Target, a YabP/YqfC family sporulation protein from Alicyclobacillus: MRKLRKAWKRRASEWLSLPPATVAGVARVLIVADEQVVMENIVGLERVDESEIVVDIGRAHVRLAGEGFEVTLAVSGEIHVRGRVHHIEFIRRRGNER

Starting antibody Fv: VH: QVQLQESGPGLVKPSETLSLTCTVSGGSIGSGVQIWGWIRQPPGKGLEWIGSILSGRYTFYNPSLKSRVTISVDTSKNQFSLKMNSMTAADTAVYYCARIEWGTDPDTGRPLGNYIDYWGQGTLVTVSS VL: QSALTQPPSVSGAPGQRVAISCTGSSANIGRGYPVHWYQQLPRTAPKLLIYGNNKRASGVPDRFSGSQSGTSASLVITGLQPEDEADYFCQSADISQEAEVFGTGTKVTVL

Computed backbone of the complex, before any changes:
Amino acid sequence: MRKLRKAWKRRASEWLSLPPATVAGVARVLIVADEQVVMENIVGLERVDESEIVVDIGRAHVRLAGEGFEVTLAVSGEIHVRGRVHHIEFIRRRGNER
Amino acid sequence: QVQLQESGPGLVKPSETLSLTCTVSGGSIGSGVQIWGWIRQPPGKGLEWIGSILSGRYTFYNPSLKSRVTISVDTSKNQFSLKMNSMTAADTAVYYCARIEWGTDPDTGRPLGNYIDYWGQGTLVTVSS
Amino acid sequence: QSALTQPPSVSGAPGQRVAISCTGSSANIGRGYPVHWYQQLPRTAPKLLIYGNNKRASGVPDRFSGSQSGTSASLVITGLQPEDEADYFCQSADISQEAEVFGTGTKVTVL
């Protein structure tokens, strides 16, 4: 378990070298194969468990469905998820559009 | 109004385990997406984040303390806890429990990061033989 | 070495302006993580003062203001009052440590 977390952290830090300023003001969802998801500039967390994660990105919710989800980081409007991702769904909302 | 109160021993012997509990009142730790944390402050020194727990399930620890720390939640008692193994004199500090909030700018809707909106009153833990 | 560095102390006479810097890096403030500020009066718990770089917490007078630019942040107190004598800490997230980090702290002395 700890070795898997260390490997995950190293890979995440490699592609997280992209500066956030290039996508400032917009939620960014980075998907690494079917096992890693990074979401930046989210406005809230609606559901977080081992088979489902739902985040609010303002214009929509992003729903991750799968198994073995682990949240490895949750700071500053940024969440990092590791696990087996089966589905990613963007669910539009009314009233939050810009 | 949410209030946080630390409880636990004020004196711990070297090499033993510290066990602290934070009781939450004026709100519920219950189900949902919540972040609770522990911070410490050695006498006359700065603040150090120990760790936090998201939704009673995912823990995040200060890398320098990670091998010795466990944070857990007991929703039936509306409490969350800190255990820290292998205490030394360097661990003498005031320990605070905290509620961590996901902030949103009311004017723009943009995220404002994670900040501590409620602090416990703090409890001094001294490590001495 | 702390990830967020503050001057150890600043001082001013009543009514004056003081500023407290919080110097970070591209791993924290420079990544766009917001900066929060806490006031700690002697022998008390810290309390939230500024969040999200520049938003005042409830009950905080408007003589307190925050700002952020590049890899640094600043807390400014105008019209300094004797009750402002306290320790002040900045806080942000740091992606390289995967942690919340506090600044080194600044003691404000009112002369």

The site lies mostly on strands and loops, spanning E40 to E50 and F69 to H80, with helical L16 nearby. It mixes hydrophobic side chains with acidic ones. Antibody residues carry H: or L: for the heavy or light chain, target residues have no prefix, and numbering runs sequentially along each chain. All structures and binding effects here are computed, not measured.

Round 1 combines H:P111F and L:P34N, and the modelled interaction gets much weaker. Originally H:P111 rests against N41 and I42, while L:P34 only grazes S76. The variant has no reliable pose, so contacts cannot show which change is responsible.

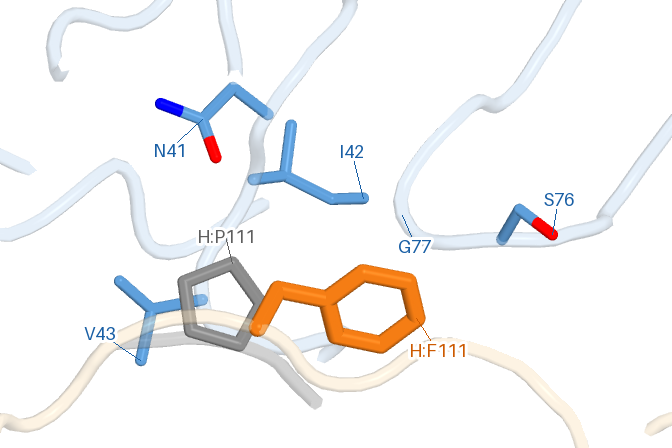
H:P111F beside N41, I42 and V43, with the old side chain in gray, the new in orange and target residues in blue. Here and below, any dashes link polar atoms that lie close in one sampled model; a bond that most other predictions lack is treated as absent in the text.

Round 2 tries H:F60L with L:R31W, giving a far poorer predicted binder. The H:F60 ring lies along V71 to A74, and L:R31 forms salt bridges with E40 and E78. No dependable pose remains, perhaps because the pair gives up both a broad ring and a complementary charge.

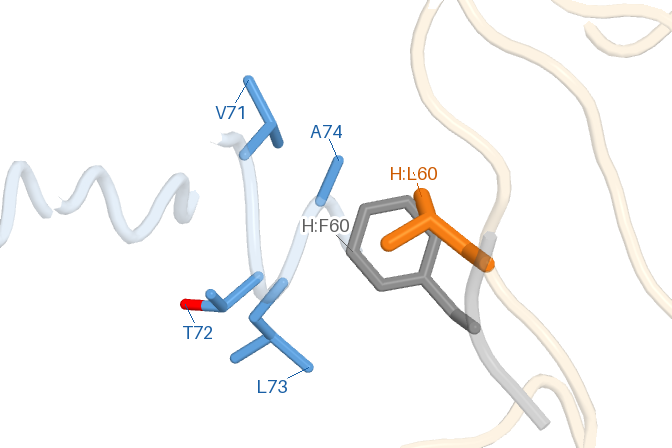
H:F60L with V71, T72, L73 and A74.

In round 3, H:F60M and H:N114D are predicted to impair binding severely, leaving the pose uncertain. Methionine is hydrophobic but lacks the ring's flat face. H:N114 contacts V75 and hydrogen bonds to the S76 backbone, and aspartate may be unwelcome there, near acidic E78.

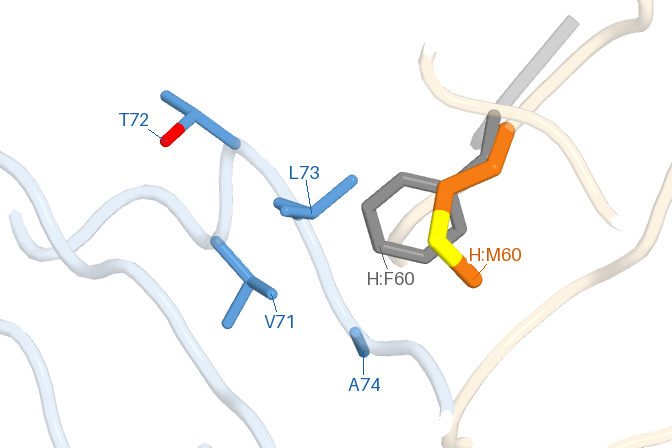
H:F60M beside the V71 to A74 stretch.

With H:S55F and L:Y33N in round 4, the modelled interaction weakens sharply and no clear pose emerges. H:S55 hardly reaches V48, whereas L:Y33 leans on S76 and hydrogen bonds to E78. Asparagine may be too short to do the same, and phenylalanine may crowd the serine's position.

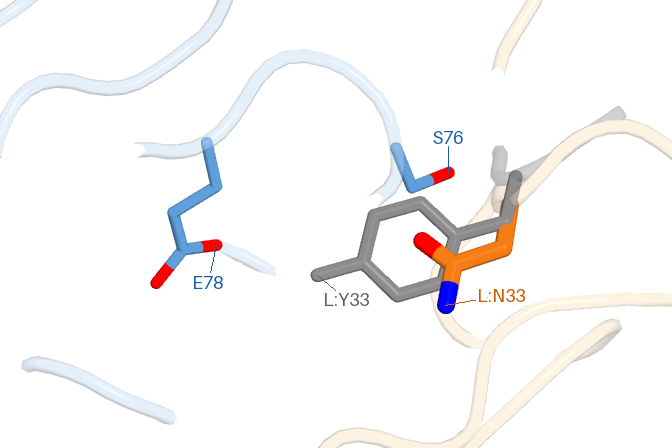
L:Y33N near S76 and E78.

Round 5 introduces H:P111N and H:N114T, which are predicted to improve binding. Position H:111 trades contact with N41 and I42 for contact with V43 and a hydrogen bond to the S76 backbone. H:T114 keeps its predecessor's interactions and also packs against S76. Small polar side chains seem to suit this loop's accessible backbone, though the two effects cannot be separated. Both changes are carried forward in the best design so far.

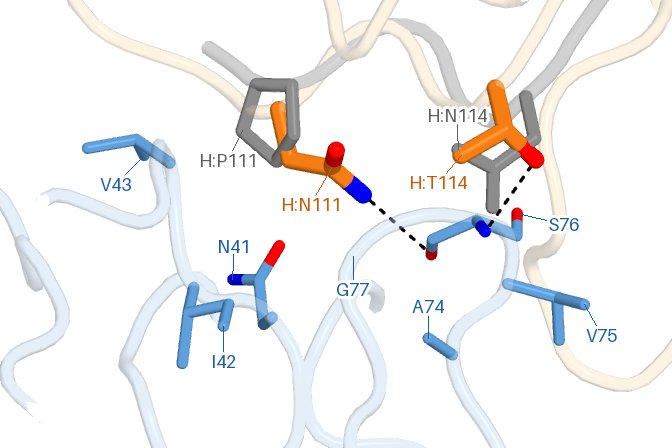
H:P111N and H:N114T among N41, V43, V75 and S76.

Round 6 pairs H:Y58D with H:F60V and yields a much poorer predicted binder, without a trustworthy pose. H:Y58 had covered V48 and F69 to V71, hydrogen bonding to the backbones of D49 and F69. Two neighbouring rings disappear together, and the aspartate probably faces repulsion from D49, E50 and E70.

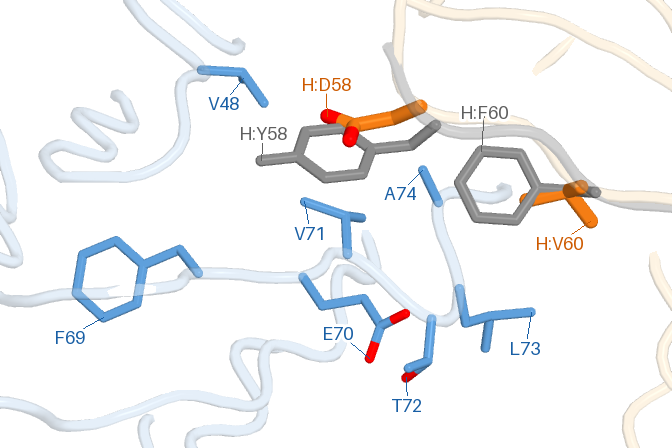
H:Y58D and H:F60V laid onto the earlier design's pose, with V48 and F69 to A74.

Under H:V33Y and H:S55L in round 7, the modelled interaction gets weaker. H:V33 had nestled against L45, R47 and V48; tyrosine meets G44 and L45 instead, while H:L55 only brushes L45 and E46. The pose shifts, bringing H:W102 onto V43 and G44. H:Y58 gains a bond to the V48 backbone but loses its hold on F69 to V71, suggesting that the added bulk displaces useful packing.

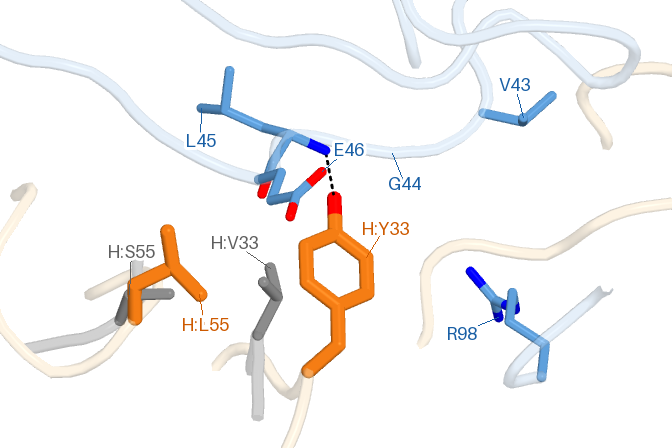
H:V33Y and H:S55L near G44, L45 and E46, with the old binder laid onto the new pose.

Round 8, H:S55V with H:T104I, is predicted to impair binding greatly, and its pose is unresolved. H:T104 had touched V43 and hydrogen bonded to its backbone. Isoleucine has no hydroxyl for such a bond, although enlarging H:S55 could also contribute.

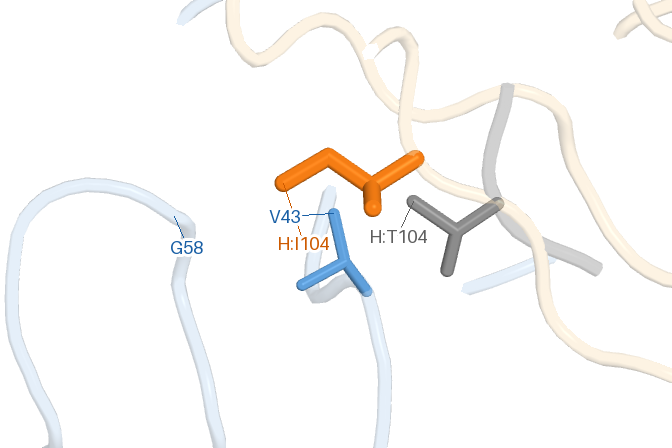
H:T104I with V43 and G58.

H:W102V and L:P34Q make round 9 a far poorer predicted binder, with no convincing pose. H:W102 spans I42, L45, A74 and G77, linking the site's two main stretches. Valine is unlikely to fill that space, but replacing the proline beside S76 may matter too.

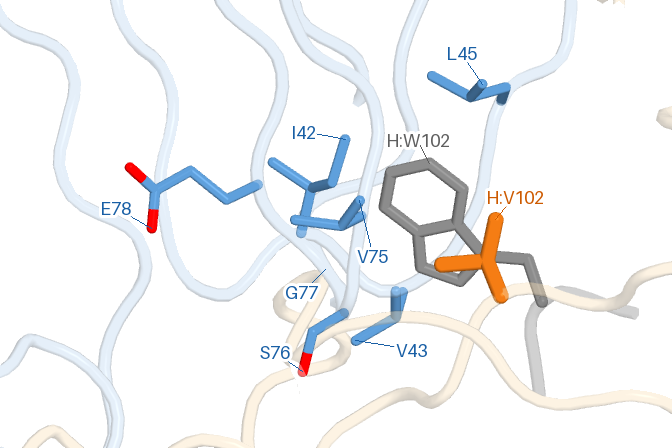
H:W102V laid onto the earlier design's pose, with I42, L45, G77 and E78.

In round 10, H:R57K and H:Y58F make the modelled interaction stronger. H:R57, by now only skimming E50, becomes a lysine that skims D49. H:F58 gives up tyrosine's backbone hydrogen bonds and its contact with F69, but keeps V48, E70 and V71 and adds packing on D49 and E50. H:L54 gains V48 as H:F60 loses V71. The ring therefore appears more important than its hydroxyl. Both changes join the best design so far.

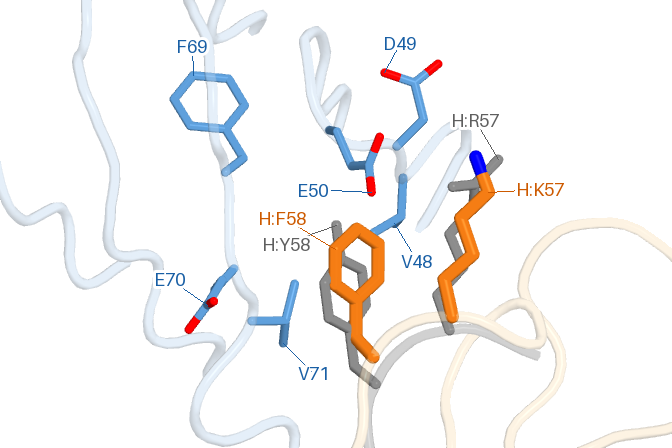
H:Y58F and H:R57K with V48 to E50 and F69 to V71.

Round 11 makes L:Y33M and L:E100K, and the modelled interaction becomes far weaker. Methionine loses the hydrogen bond to E78 and only grazes that residue and S76. L:K100 drops the glutamate's contact with V75, and H:W102 loses contact with E78. Adding positive charge seems to be of little use unless it finds a partner.

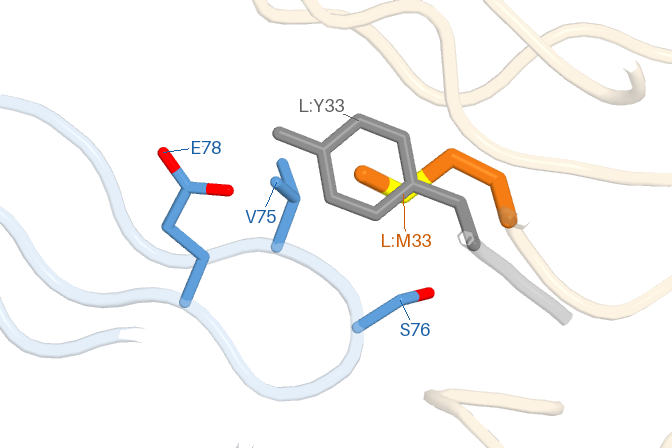
L:Y33M beside V75, S76 and E78.

Round 12 tests H:F58K and L:R31P, predicted to impair binding heavily and leaving no credible pose. In the best design so far, L:R31 touches P20, hydrogen bonds through its backbone to T22 and pairs with E40. Proline has neither the charge nor a backbone NH. Lysine at H:58 has acidic neighbours, but probably cannot replace the ring's packing on V48 and V71.

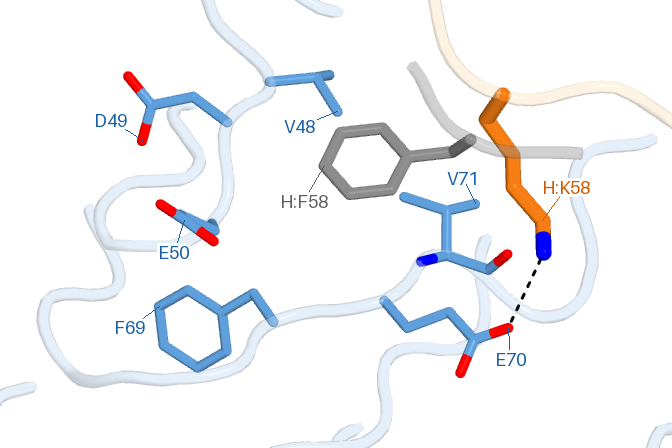
H:F58K among V48, D49, E50, E70 and V71.

H:T114I and L:E98R, in round 13, give a poorer predicted binder. Isoleucine still contacts V75 and S76, but can hydrogen bond to S76 only through its own backbone. L:R98 turns a faint touch on L73 into packing and bonds to the T72 backbone. Despite some further gains, H:F58 loses E50, H:W102 loses A74 and H:N111 loses its S76 bond. These mixed contacts do not clearly explain the result.

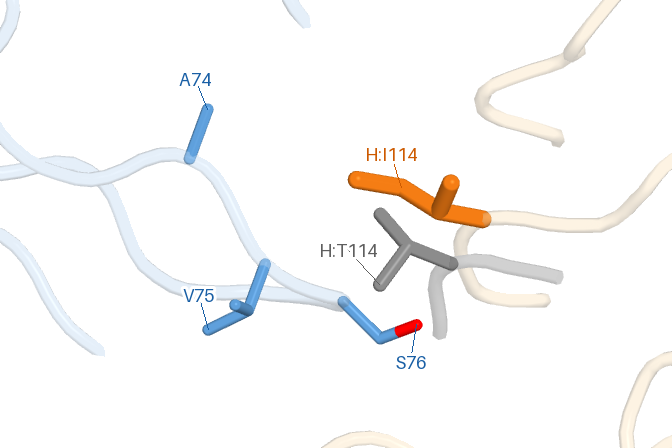
H:T114I with A74, V75 and S76.

Round 14 brings H:F58V and L:R31V, and the modelled interaction is much weaker. H:V58 retains V48 and V71 but no longer reaches D49, E50 or E70, and H:L54 slips off both target valines. L:V31 makes no lasting contact, forfeiting the E40 salt bridge. Valine looks too short at these positions, though either could account for most of the loss.

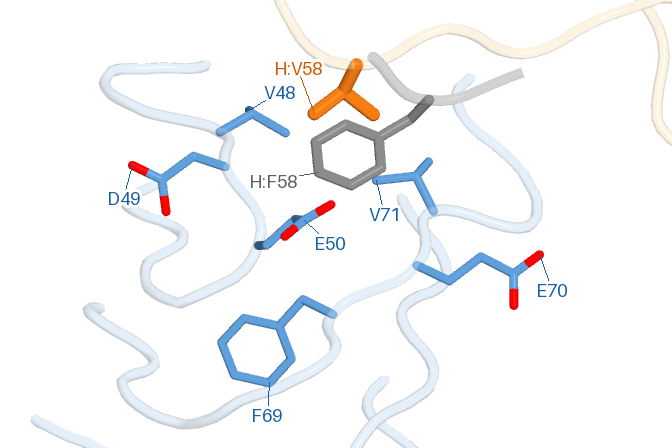
H:F58V facing V48, V71 and acidic D49, E50 and E70.

In round 15, H:L54W and H:G109Y are predicted to impair binding substantially. Tryptophan keeps L45 but exchanges V48 and V71 for A74 and I79. Tyrosine reaches G58, where glycine had just brushed V43. Although H:W102 and H:F60 gain contacts, H:V33 loses R47 and H:F58 loses E50 and E70. The larger rings seem to disturb the existing fit.

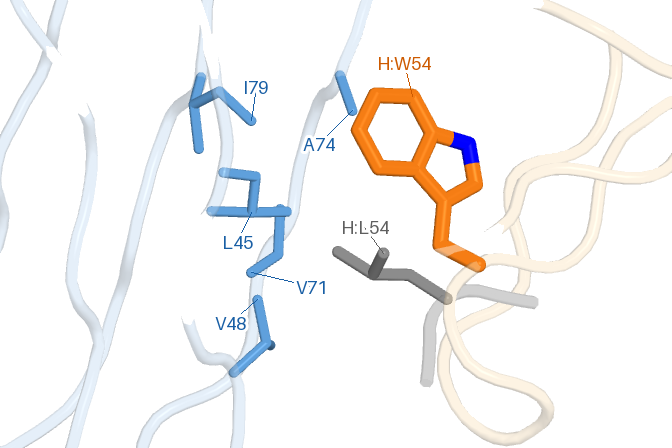
H:L54W with L45, V48, V71, A74 and I79.

Round 16 combines L:R31Y and L:Y33K, producing a better predicted binder. L:Y31 replaces the arginine's contacts with packing and a hydrogen bond to E40, plus a bond to the L16 backbone. L:K33 turns the hydrogen bond with E78 into a salt bridge and bonds to the S76 backbone, which H:N111 releases. L:E98 also settles against L73. Both glutamates keep a polar partner, which may explain why this pair fares better than earlier substitutions at these positions. Both changes are kept.

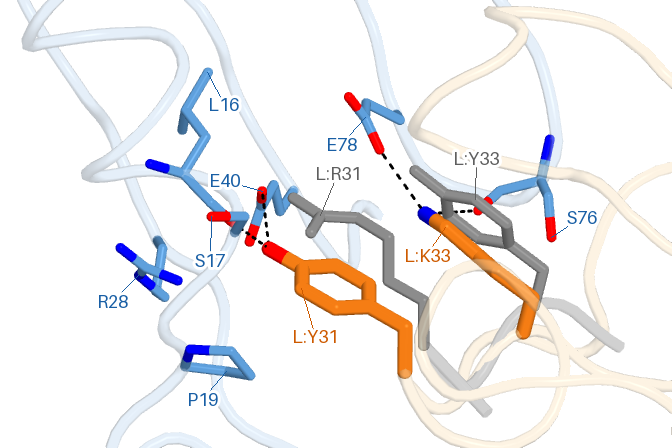
L:R31Y and L:Y33K with L16, E40, S76 and E78.

This is the best design overall: VH: QVQLQESGPGLVKPSETLSLTCTVSGGSIGSGVQIWGWIRQPPGKGLEWIGSILSGKFTFYNPSLKSRVTISVDTSKNQFSLKMNSMTAADTAVYYCARIEWGTDPDTGRNLGTYIDYWGQGTLVTVSS VL: QSALTQPPSVSGAPGQRVAISCTGSSANIGYGKPVHWYQQLPRTAPKLLIYGNNKRASGVPDRFSGSQSGTSASLVITGLQPEDEADYFCQSADISQEAEVFGTGTKVTVL

It carries H:R57K, H:Y58F, H:P111N, H:N114T, L:R31Y and L:Y33K, and is a far better predicted binder than the start, with a confidently modelled interface. In this complex H:K57 forms a salt bridge with E50, and H:N111 hydrogen bonds to N41.

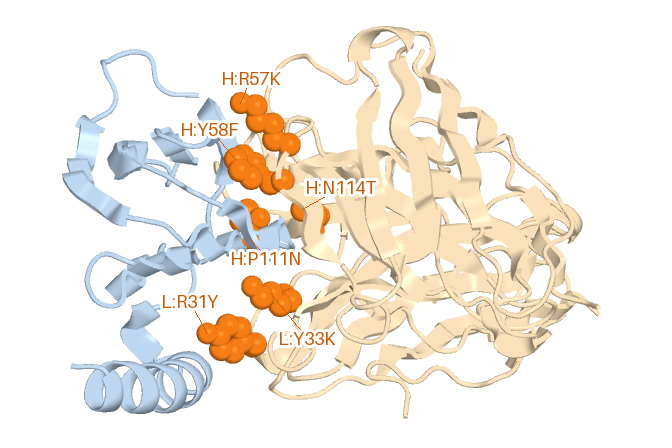
The whole final complex, with the target in pale blue, the binder in pale orange and side chains that differ from the start as orange spheres.

Because every change was tested in a pair, the lessons for single positions are inferences. The predictions favor an aromatic core: H:F58 over V48 and V71, H:F60 along T72 to A74, and H:W102 between I42, L45 and A74, supported by the smaller hydrophobic H:V33 and H:L54. Around it they favor compact, uncharged polar side chains, with H:T104, H:N111 and H:T114 bonding to the V43 backbone, N41 and the S76 backbone. The acidic residues are best met by long hydrogen bond donors: lysine at H:57 for E50, tyrosine at L:31 for E40 and lysine at L:33 for E78. The predictions argue against removing the core rings, adding bulk at H:33, H:54 or H:55, placing aspartate near the acidic patches, and leaving E40 or E78 without a polar partner.